Minibinder substitutions against a Crossiella DUF4279 domain-containing protein

The starting design is a 66-residue minibinder that lies against a DUF4279 domain-containing protein from Crossiella, pairing its strands with the target's and resting its first helix on a target helix. Nothing is measured in a lab: the structures and the effect of each change are computed predictions.

Target sequence: MAISRASASLRLFSTKAAAAVVTETLGLDPTTAAERGEPIGKSISTLREQSMWLLESEAEPTEPLSAHLEWLLDELDGKLGALAGLSGDFEVDVWCTVEATNGQGQLTFTPALTARLAGLPCPFSVDLYLGDAEDEDEEDEF

Starting design: SEEAKRKAIEIFLELFKEAYEQKGPEKRYTIDLSEIGYDVTSFSFYPDGTVSLKFLDGSSSTEKVQ

Modelled complex:
């Protein structure tokens, strides 16, 4: 019984700057990007209030959280200074999820990974979905 | 419970204290999810050394790593 799935994403949001600025500044293509003022979904009357730039880890969902974080940190290698420069115009974070059966499993961080995470110029967050696998009705987490 | 929250805070603070304050030994740092209980729903680390935890009852705690 272990952690069943994990994910990690670099996220940038802005009410004043275009998502395209992130692509140009970091030299990285996002997984998903959208500009402030674009329609949300099919509703033309609901417009995005913020530009959005997302880079999702390409590690397999069944790989541990550390693999997802290393994927992101490797993509950001040599780019953390540029990322720090974006925080004036963007709200920036690294957002992760971890799903674990019966709340069991271990998150293991090597000293090297911990030091790299401490070097991030933005918050690093993990949402934990530790549901009760023996319960028919899991607490819904979206 | 207050005891579970305090233990969870201590575990997460210990994890990142080594990253922010101490020279790295070769030691792996492991968070055992069963030991923090089911009360923690998320944790966050900030560049200024702040650690924040959210709990199942909707409460949160914030501490600074020194």
């Amino acid at each position: 019984m272990a952690i069943s799935r994990a994910s990690a994403s670099l996220r940038l949001f802005s009410t004043k700057a275009a998502a395209a600025v992130v692509t140009e500044t970091l030299g990285l293509d996002p997984t998903t990007a959208a500009e402030r003022g674009e329609p949300i979904g099919k509703s033309i009357s609901t417009l995005r209030e913020q530009s959005m730039w997302l880079l999702e880890s390409e590690a397999e969902p069944t790989e541990p959280l550390s693999a997802h974080l290393e994927w992101l940190l490797d993509e950001l290698d040599g780019k953390l200074g540029a990322l720090a420069g974006l925080s004036g115009d963007f709200e920036v974070d690294v957002w992760c999820t971890v799903e674990a059966t019966n709340g069991q499993g271990q998150l293991t961080f090597t000293p090297a990974l911990t030091a790299r995470l401490a070097g991030l110029p933005c918050p690093f967050s993990v949402d934990l979905y530790l549901g009760d696998a023996e319960d028919e009705d899991e607490e819904d987490e979206f | 419970s207050e005891e579970a929250k305090r233990k969870a805070i201590e575990i997460f603070l210990e994890l990142f204290k080594e990253a922010y304050e101490q020279k790295g030994p070769e030691k792996r740092y492991t968070i055992d999810l069963s030991e923090i209980g089911y009360d923690v729903t998320s944790f966050s680390f900030y560049p200024d050394g702040t650690v924040s935890l959210k709990f199942l009852d909707g409460s949160s705690s914030t501490e600074k790593v020194q």

The binder's first strand and the following loop (Tyr29 to Ser34) make backbone hydrogen bonds along target Gly103 to Phe109. Its second strand (Thr41 to Tyr46) pairs with target Phe124 to Leu128. From the helix, Leu15, Phe16, Ala19 and Tyr20 meet target Phe109, Phe124, Thr114 and Ala118, respectively. Every substitution is in the binder, and each round is built on and compared with the reference, the best design so far.

Round 1 changes alanine 19 to serine, which is predicted to be neutral. Both side chains sit on target Thr114, so this helix position seems to accept a small polar group without profiting from it. The starting design remains the reference.

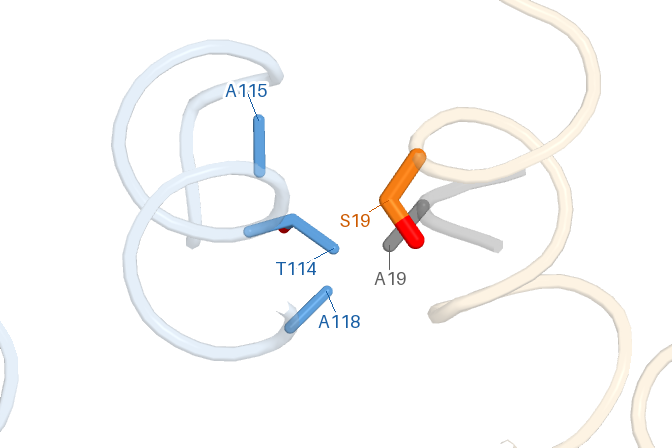
Alanine 19 to serine near target Thr114, Ala115 and Ala118, with the old side chain gray, the new one orange and target residues blue. In every panel, a dashed line is a polar contact in that particular model; only those that persist from model to model count as bonds in the text.

Round 2 changes valine 40 to phenylalanine and phenylalanine 43 to isoleucine. The pair is computed to be strongly unfavorable. In the reference, Val40 lies on target Leu128, and Phe43 covers target Leu107, Val126 and Leu128. The variant cannot be placed reliably, so its contacts are unknown. Moving the ring may spoil the fit to this hydrophobic patch, though either substitution could be responsible.

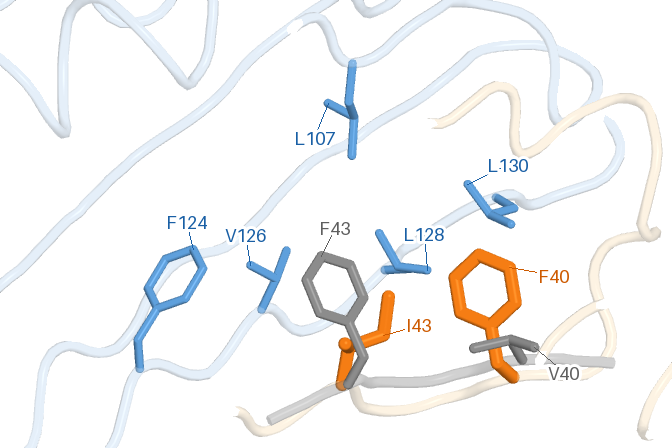
Valine 40 to phenylalanine and phenylalanine 43 to isoleucine, laid onto the reference pose by target Leu107, Val126 and Leu128.

In round 3, tyrosine 29 goes to isoleucine, serine 42 to leucine and phenylalanine 45 to glutamine, and the modelled interaction gets weaker. The backbone bonds at 29 and 45 persist, and Leu42 reaches target Trp95 as well as Asp127. Gln45 loses the ring's packing on target Phe124, while Phe43 shifts toward that residue and off target Leu128. A polar amide may suit this hydrophobic spot poorly, but it is not tested alone.

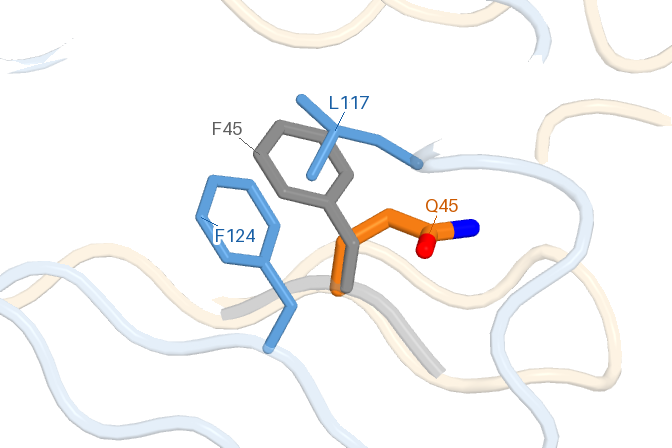
Phenylalanine 45 to glutamine, with target Leu117 and Phe124.

Round 4 changes arginine 28 to threonine and serine 44 to threonine, a combination predicted to be beneficial. Loop residue Arg28 lay across target Thr108 and Thr110, whereas Thr28 only grazes that stretch. Thr44 keeps serine's hydrogen bond and packing with target Ser125. Threonine's preference for strands might help, but the contacts show no clear cause. Both substitutions enter the reference.

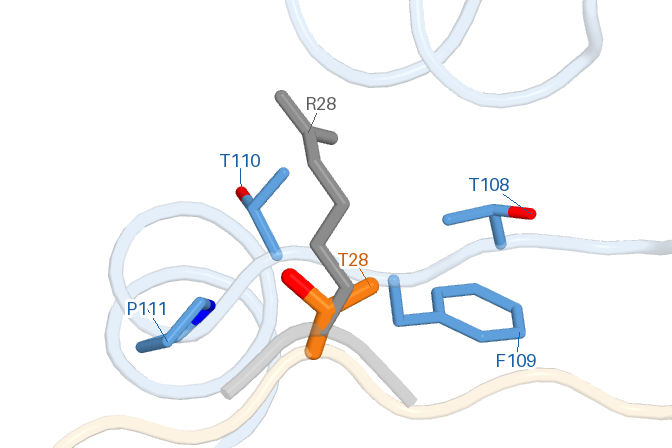
Arginine 28 to threonine beside target Thr108, Phe109, Thr110 and Pro111.

With tyrosine 29 to arginine in round 5, the modelled interaction gets stronger. Either residue makes the same backbone bond to target Phe109, and arginine shows no side-chain partner. Phe16 gains contact with target Leu117, so the benefit may be indirect. Arg29 is carried forward.

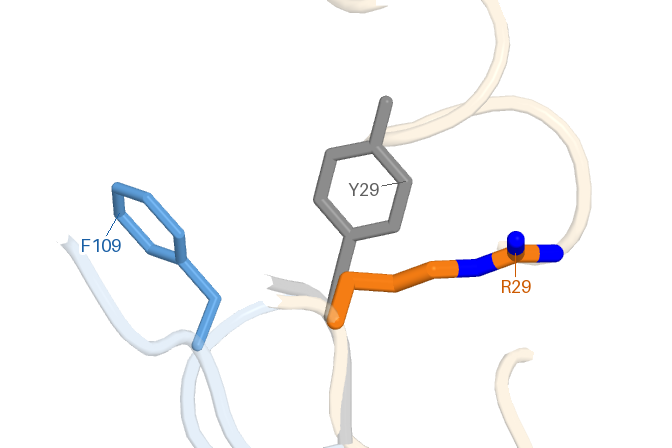
Tyrosine 29 to arginine, with target Phe109.

Round 6, isoleucine 31 to phenylalanine, is computed to be unfavorable. The backbone bond to target Leu107 holds, the ring adds packing on target Phe109, and Thr30 gains a hydrogen bond to target Thr108. However, Leu33 loses touch with target Gln104. The larger side chain may disturb the seating of the strand and its loop. Ile31 stays.

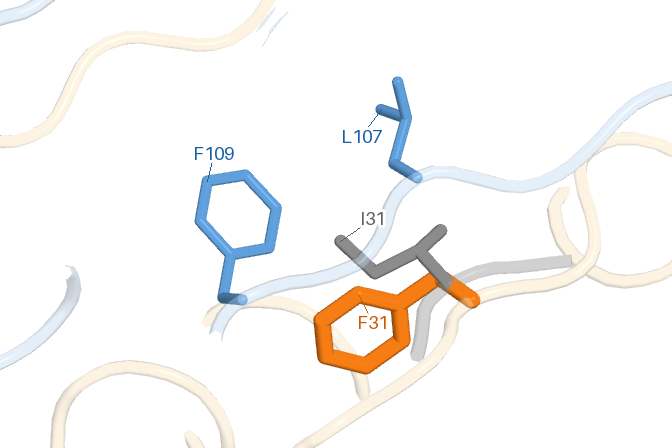
Isoleucine 31 to phenylalanine, with target Leu107 and Phe109.

Round 7 combines proline 25 to tryptophan, lysine 27 to phenylalanine and threonine 41 to tyrosine, and is predicted to be deleterious. Pro25 nestles against target Pro111, Thr114 and Ala115, but tryptophan retains only Thr114. Phe27 stays as peripheral as the lysine, and Tyr41 keeps the backbone bond to target Leu128. Ser42 gains a hydrogen bond to target Asp127, while Phe16 and Leu33 lose some packing. Losing the compact proline is one plausible cause.

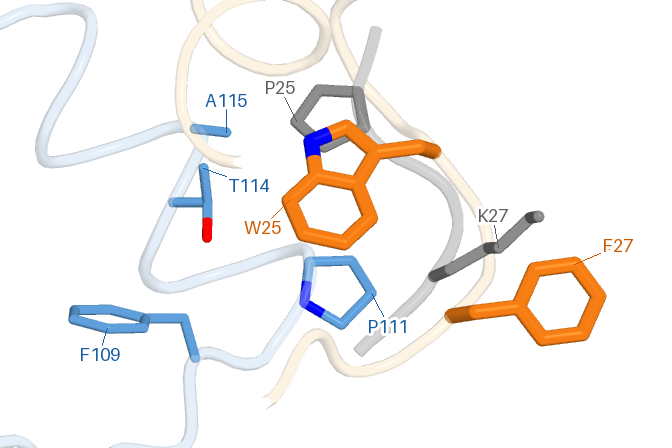
Proline 25 to tryptophan and lysine 27 to phenylalanine near target Phe109, Pro111, Thr114 and Ala115.

In round 8, arginine 29 to asparagine makes the modelled interaction weaker. The backbone bond to target Phe109 is unchanged, so contacts do not explain this. Asparagine's low preference for strands may contribute, and Arg29 is retained.

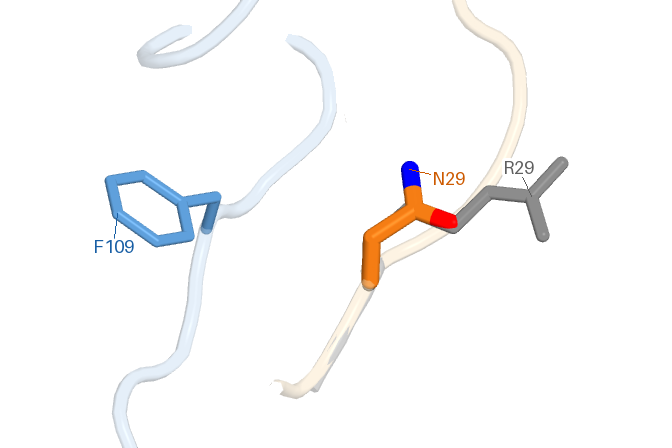
Arginine 29 to asparagine, with target Phe109.

Round 9 changes threonine 28 to glutamine, leucine 33 to serine and tyrosine 38 to leucine. Together they are computed to be unfavorable. Residue 28 moves from target Thr110 to Thr108. Ser33 hydrogen-bonds to the backbone of target Gly103 and Gly105 but gives up leucine's packing on target Ile3, Gln104, Gly105 and Leu107. Leu38 loses tyrosine's hydrogen bond to the target Asn102 backbone and its packing on target Asn102, Gly103 and Leu130. The new polar contacts, including others from Thr30 and Asp32, apparently do not compensate.

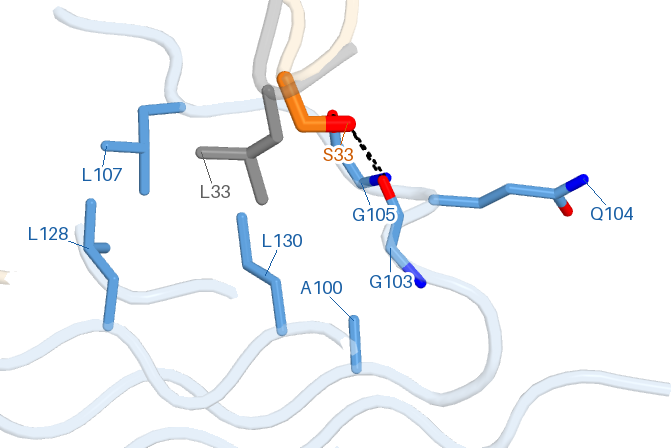
Leucine 33 to serine, with target Gly103, Gln104, Gly105 and Leu107.

Serine 42 to tyrosine, in round 10, is predicted to be deleterious. Serine touches only target Asp127, whereas tyrosine also covers target Trp95 and Ser125 and hydrogen-bonds to the latter. Tyr20 gains packing on target Ala118 too. These added contacts leave the result unexplained, and Ser42 stays.

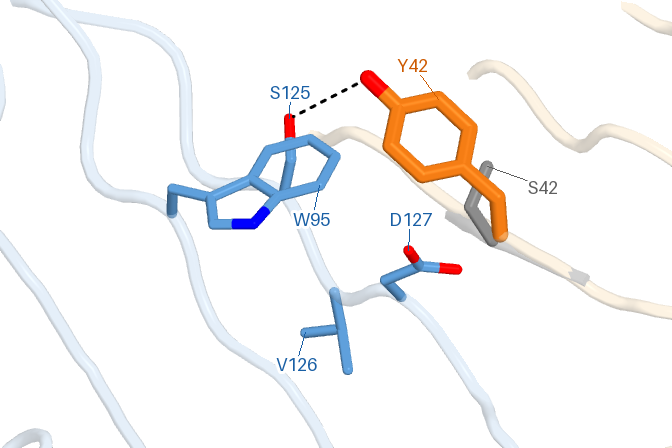
Serine 42 to tyrosine, with target Trp95, Ser125 and Asp127.

Round 11 changes phenylalanine 45 to leucine and is computed to be favorable. Leucine keeps the backbone bond to target Phe124 but not the ring's packing on it. In the helix, Tyr20 settles on target Ala118 and Phe16 leaves target Leu117. A smaller hydrophobic side chain may let the helix sit better, although the same Tyr20 contact was not enough in round 10. Leu45 joins the reference.

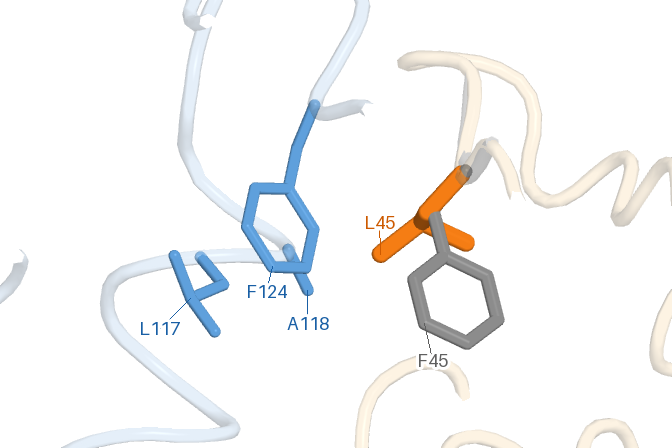
Phenylalanine 45 to leucine, with target Leu117, Ala118 and Phe124.

With tyrosine 20 to aspartate in round 12, the modelled interaction gets much weaker. The ring rests on target Ala118, while aspartate makes no lasting contact with the target. A short, charged side chain probably cannot cover this nonpolar spot, and it also suits a helix less well. Tyr20 is kept.

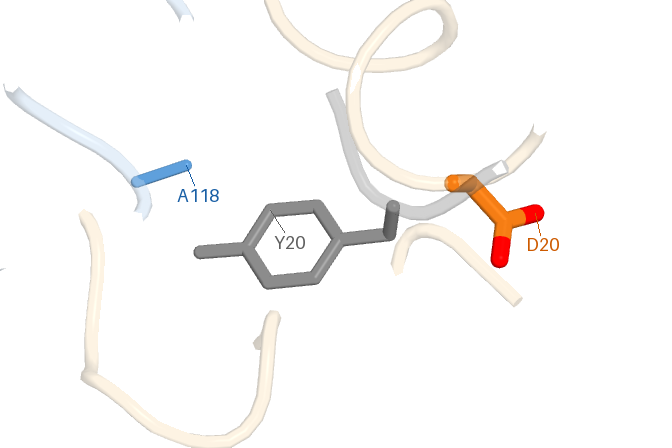
Tyrosine 20 to aspartate, with target Ala118.

Round 13, proline 25 to glutamine, is predicted to be deleterious. Glutamine still lies on target Pro111 and Thr114 and adds a hydrogen bond to Thr114, but it loses target Ala115. Tryptophan also lost that contact in round 7, suggesting that proline's shape, or the rigidity it gives the loop, matters here.

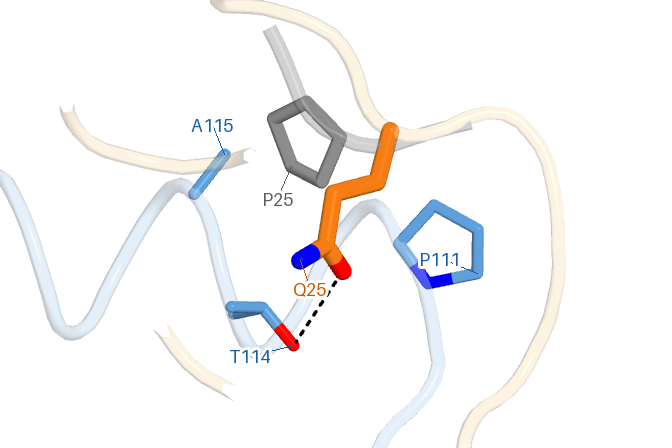
Proline 25 to glutamine, with target Pro111, Thr114 and Ala115.

Round 14 pairs threonine 41 to serine with leucine 56 to arginine, and the modelled interaction is essentially unchanged. Ser41 preserves the backbone bond to target Leu128. Leu56 has no persistent target contact, and Arg56 merely brushes target Leu128, Tyr129 and Leu130. Neither is adopted.

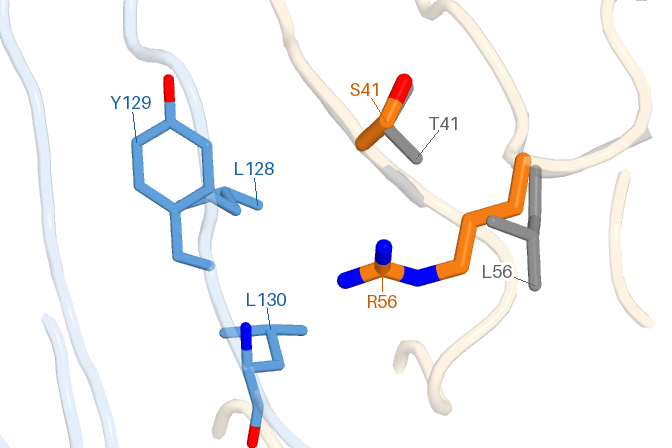
Threonine 41 to serine and leucine 56 to arginine near target Leu128, Tyr129 and Leu130.

In round 15, tyrosine 20 to methionine and aspartate 39 to valine are computed to be unfavorable. Methionine still reaches target Ala118, and loop position 39 stays clear of the target in both forms. The milder loss than with Asp20 fits a need for nonpolar bulk at 20, though Val39 could account for the drop.

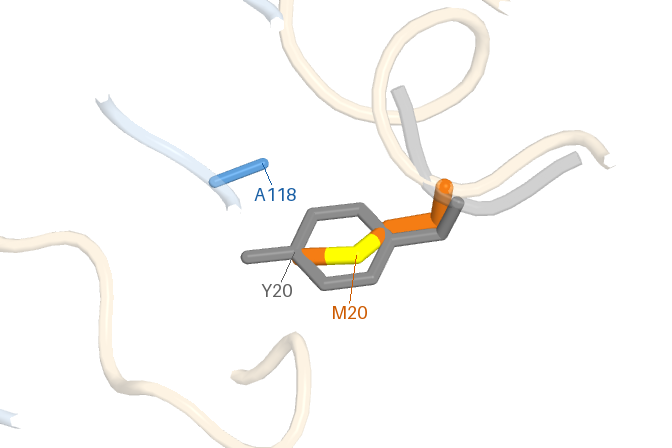
Tyrosine 20 to methionine, with target Ala118.

Round 16 changes threonine 41 to asparagine, phenylalanine 43 to aspartate and proline 47 to isoleucine. The set is predicted to be strongly deleterious, and no trustworthy pose emerges. In the reference, Thr41 pairs with target Leu128, Phe43 covers target Phe124, Val126 and Leu128, and Pro47 lies on target Pro121 to Pro123. Placing a charge on the hydrophobic patch is a likely cause, but it is not isolated.

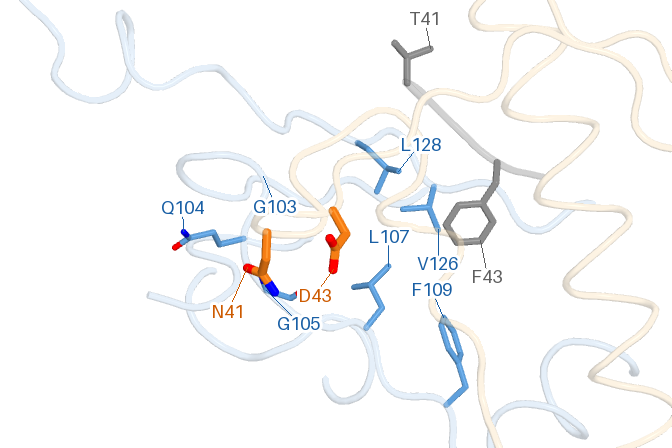
Threonine 41 to asparagine and phenylalanine 43 to aspartate, laid onto the reference pose by target Leu107, Val126 and Leu128.

Round 17 changes serine 34 to alanine and leucine 45 to methionine, and the modelled interaction gets weaker. Their backbone bonds, to target Gly103 and Phe124 respectively, both survive, so the contacts offer no explanation. Ser34 and Leu45 remain.

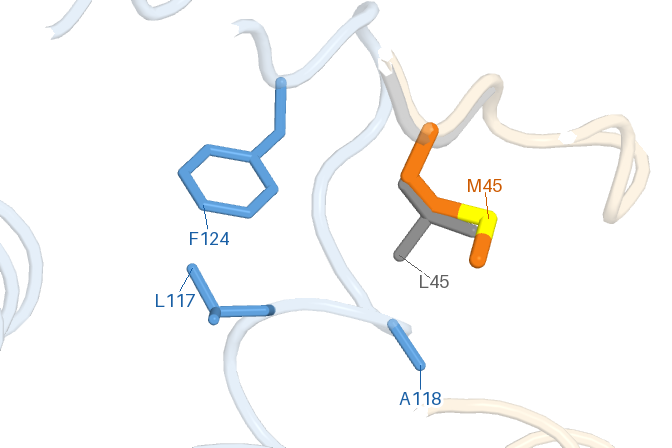
Leucine 45 to methionine, with target Leu117, Ala118 and Phe124.

Glutamate 26 to leucine and leucine 33 to isoleucine, in round 18, are computed to be unfavorable. Glu26 only skims target Pro111, whereas Leu26 packs on target Pro111 and Ala115. Ile33 keeps target Ile3 and Gly105 but trades target Leu107 for Gly103 and Leu130. Round 9 also lost the Leu107 contact, which hints that leucine's reach matters, without ruling out an effect of Leu26.

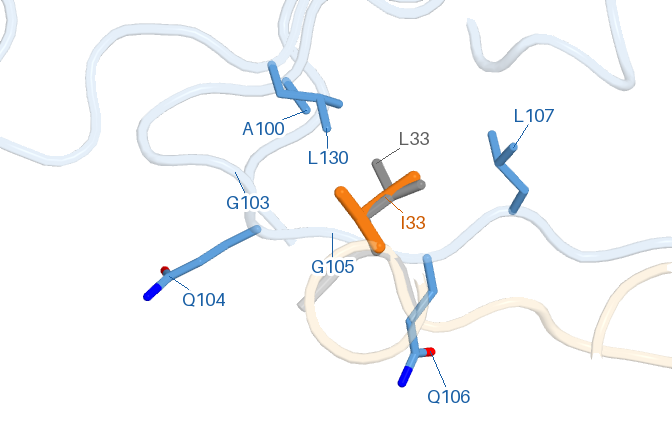
Leucine 33 to isoleucine, with target Gly103, Gly105, Leu107 and Leu130.

Round 19 changes isoleucine 9 to methionine, threonine 30 to isoleucine and threonine 41 to lysine. The combination is predicted to be beneficial. Helix position 9 remains away from the target, Ile30 lies on target Gln106 as threonine did, and Lys41 keeps the backbone bond to target Leu128. Isoleucine suits a strand, and lysine may complement the acidic target, but the contacts single out no cause. All three enter the reference.

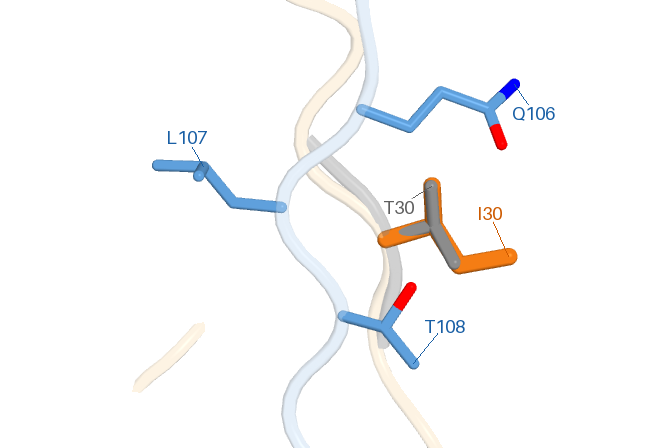
Threonine 30 to isoleucine, with target Gln106, Leu107 and Thr108.

This is the best design overall, with a confidently modelled interface and a predicted interaction much stronger than the starting design's. It carries Met9, Thr28, Arg29, Ile30, Lys41, Thr44 and Leu45.

Final design: SEEAKRKAMEIFLELFKEAYEQKGPEKTRIIDLSEIGYDVKSFTLYPDGTVSLKFLDGSSSTEKVQ

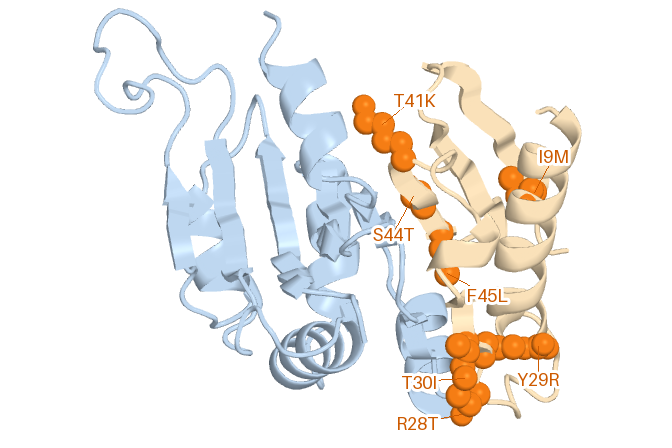
The final complex, with the target pale blue, the binder pale orange and side chains that differ from the start as orange spheres.

The predictions favor a binder that pairs its backbone with both target segments, Gly103 to Phe109 and Phe124 to Leu128, and covers the hydrophobic surface between them. That means an aromatic ring at 43, since both variants replacing it lose a reliable pose, albeit with other substitutions present. It also means aliphatic residues: isoleucine rather than phenylalanine at 31, leucine rather than phenylalanine at 45 and, on combined substitutions only, leucine at 33. Tyr38 is probably worth keeping against the target's Asn102 loop.

Against the target helix, the predictions favor tyrosine at 20 and proline at 25, with Leu15 and Phe16 covering the nearby target phenylalanines. Along the strands they prefer arginine at 29 and a small serine at 42. Thr28, Ile30, Lys41 and Thr44 are supported only in combination. The changes to avoid are aspartate at 20 and probably at 43, asparagine at 29, and added aromatic bulk at 31 or 42, where extra contacts come with a weaker predicted interaction.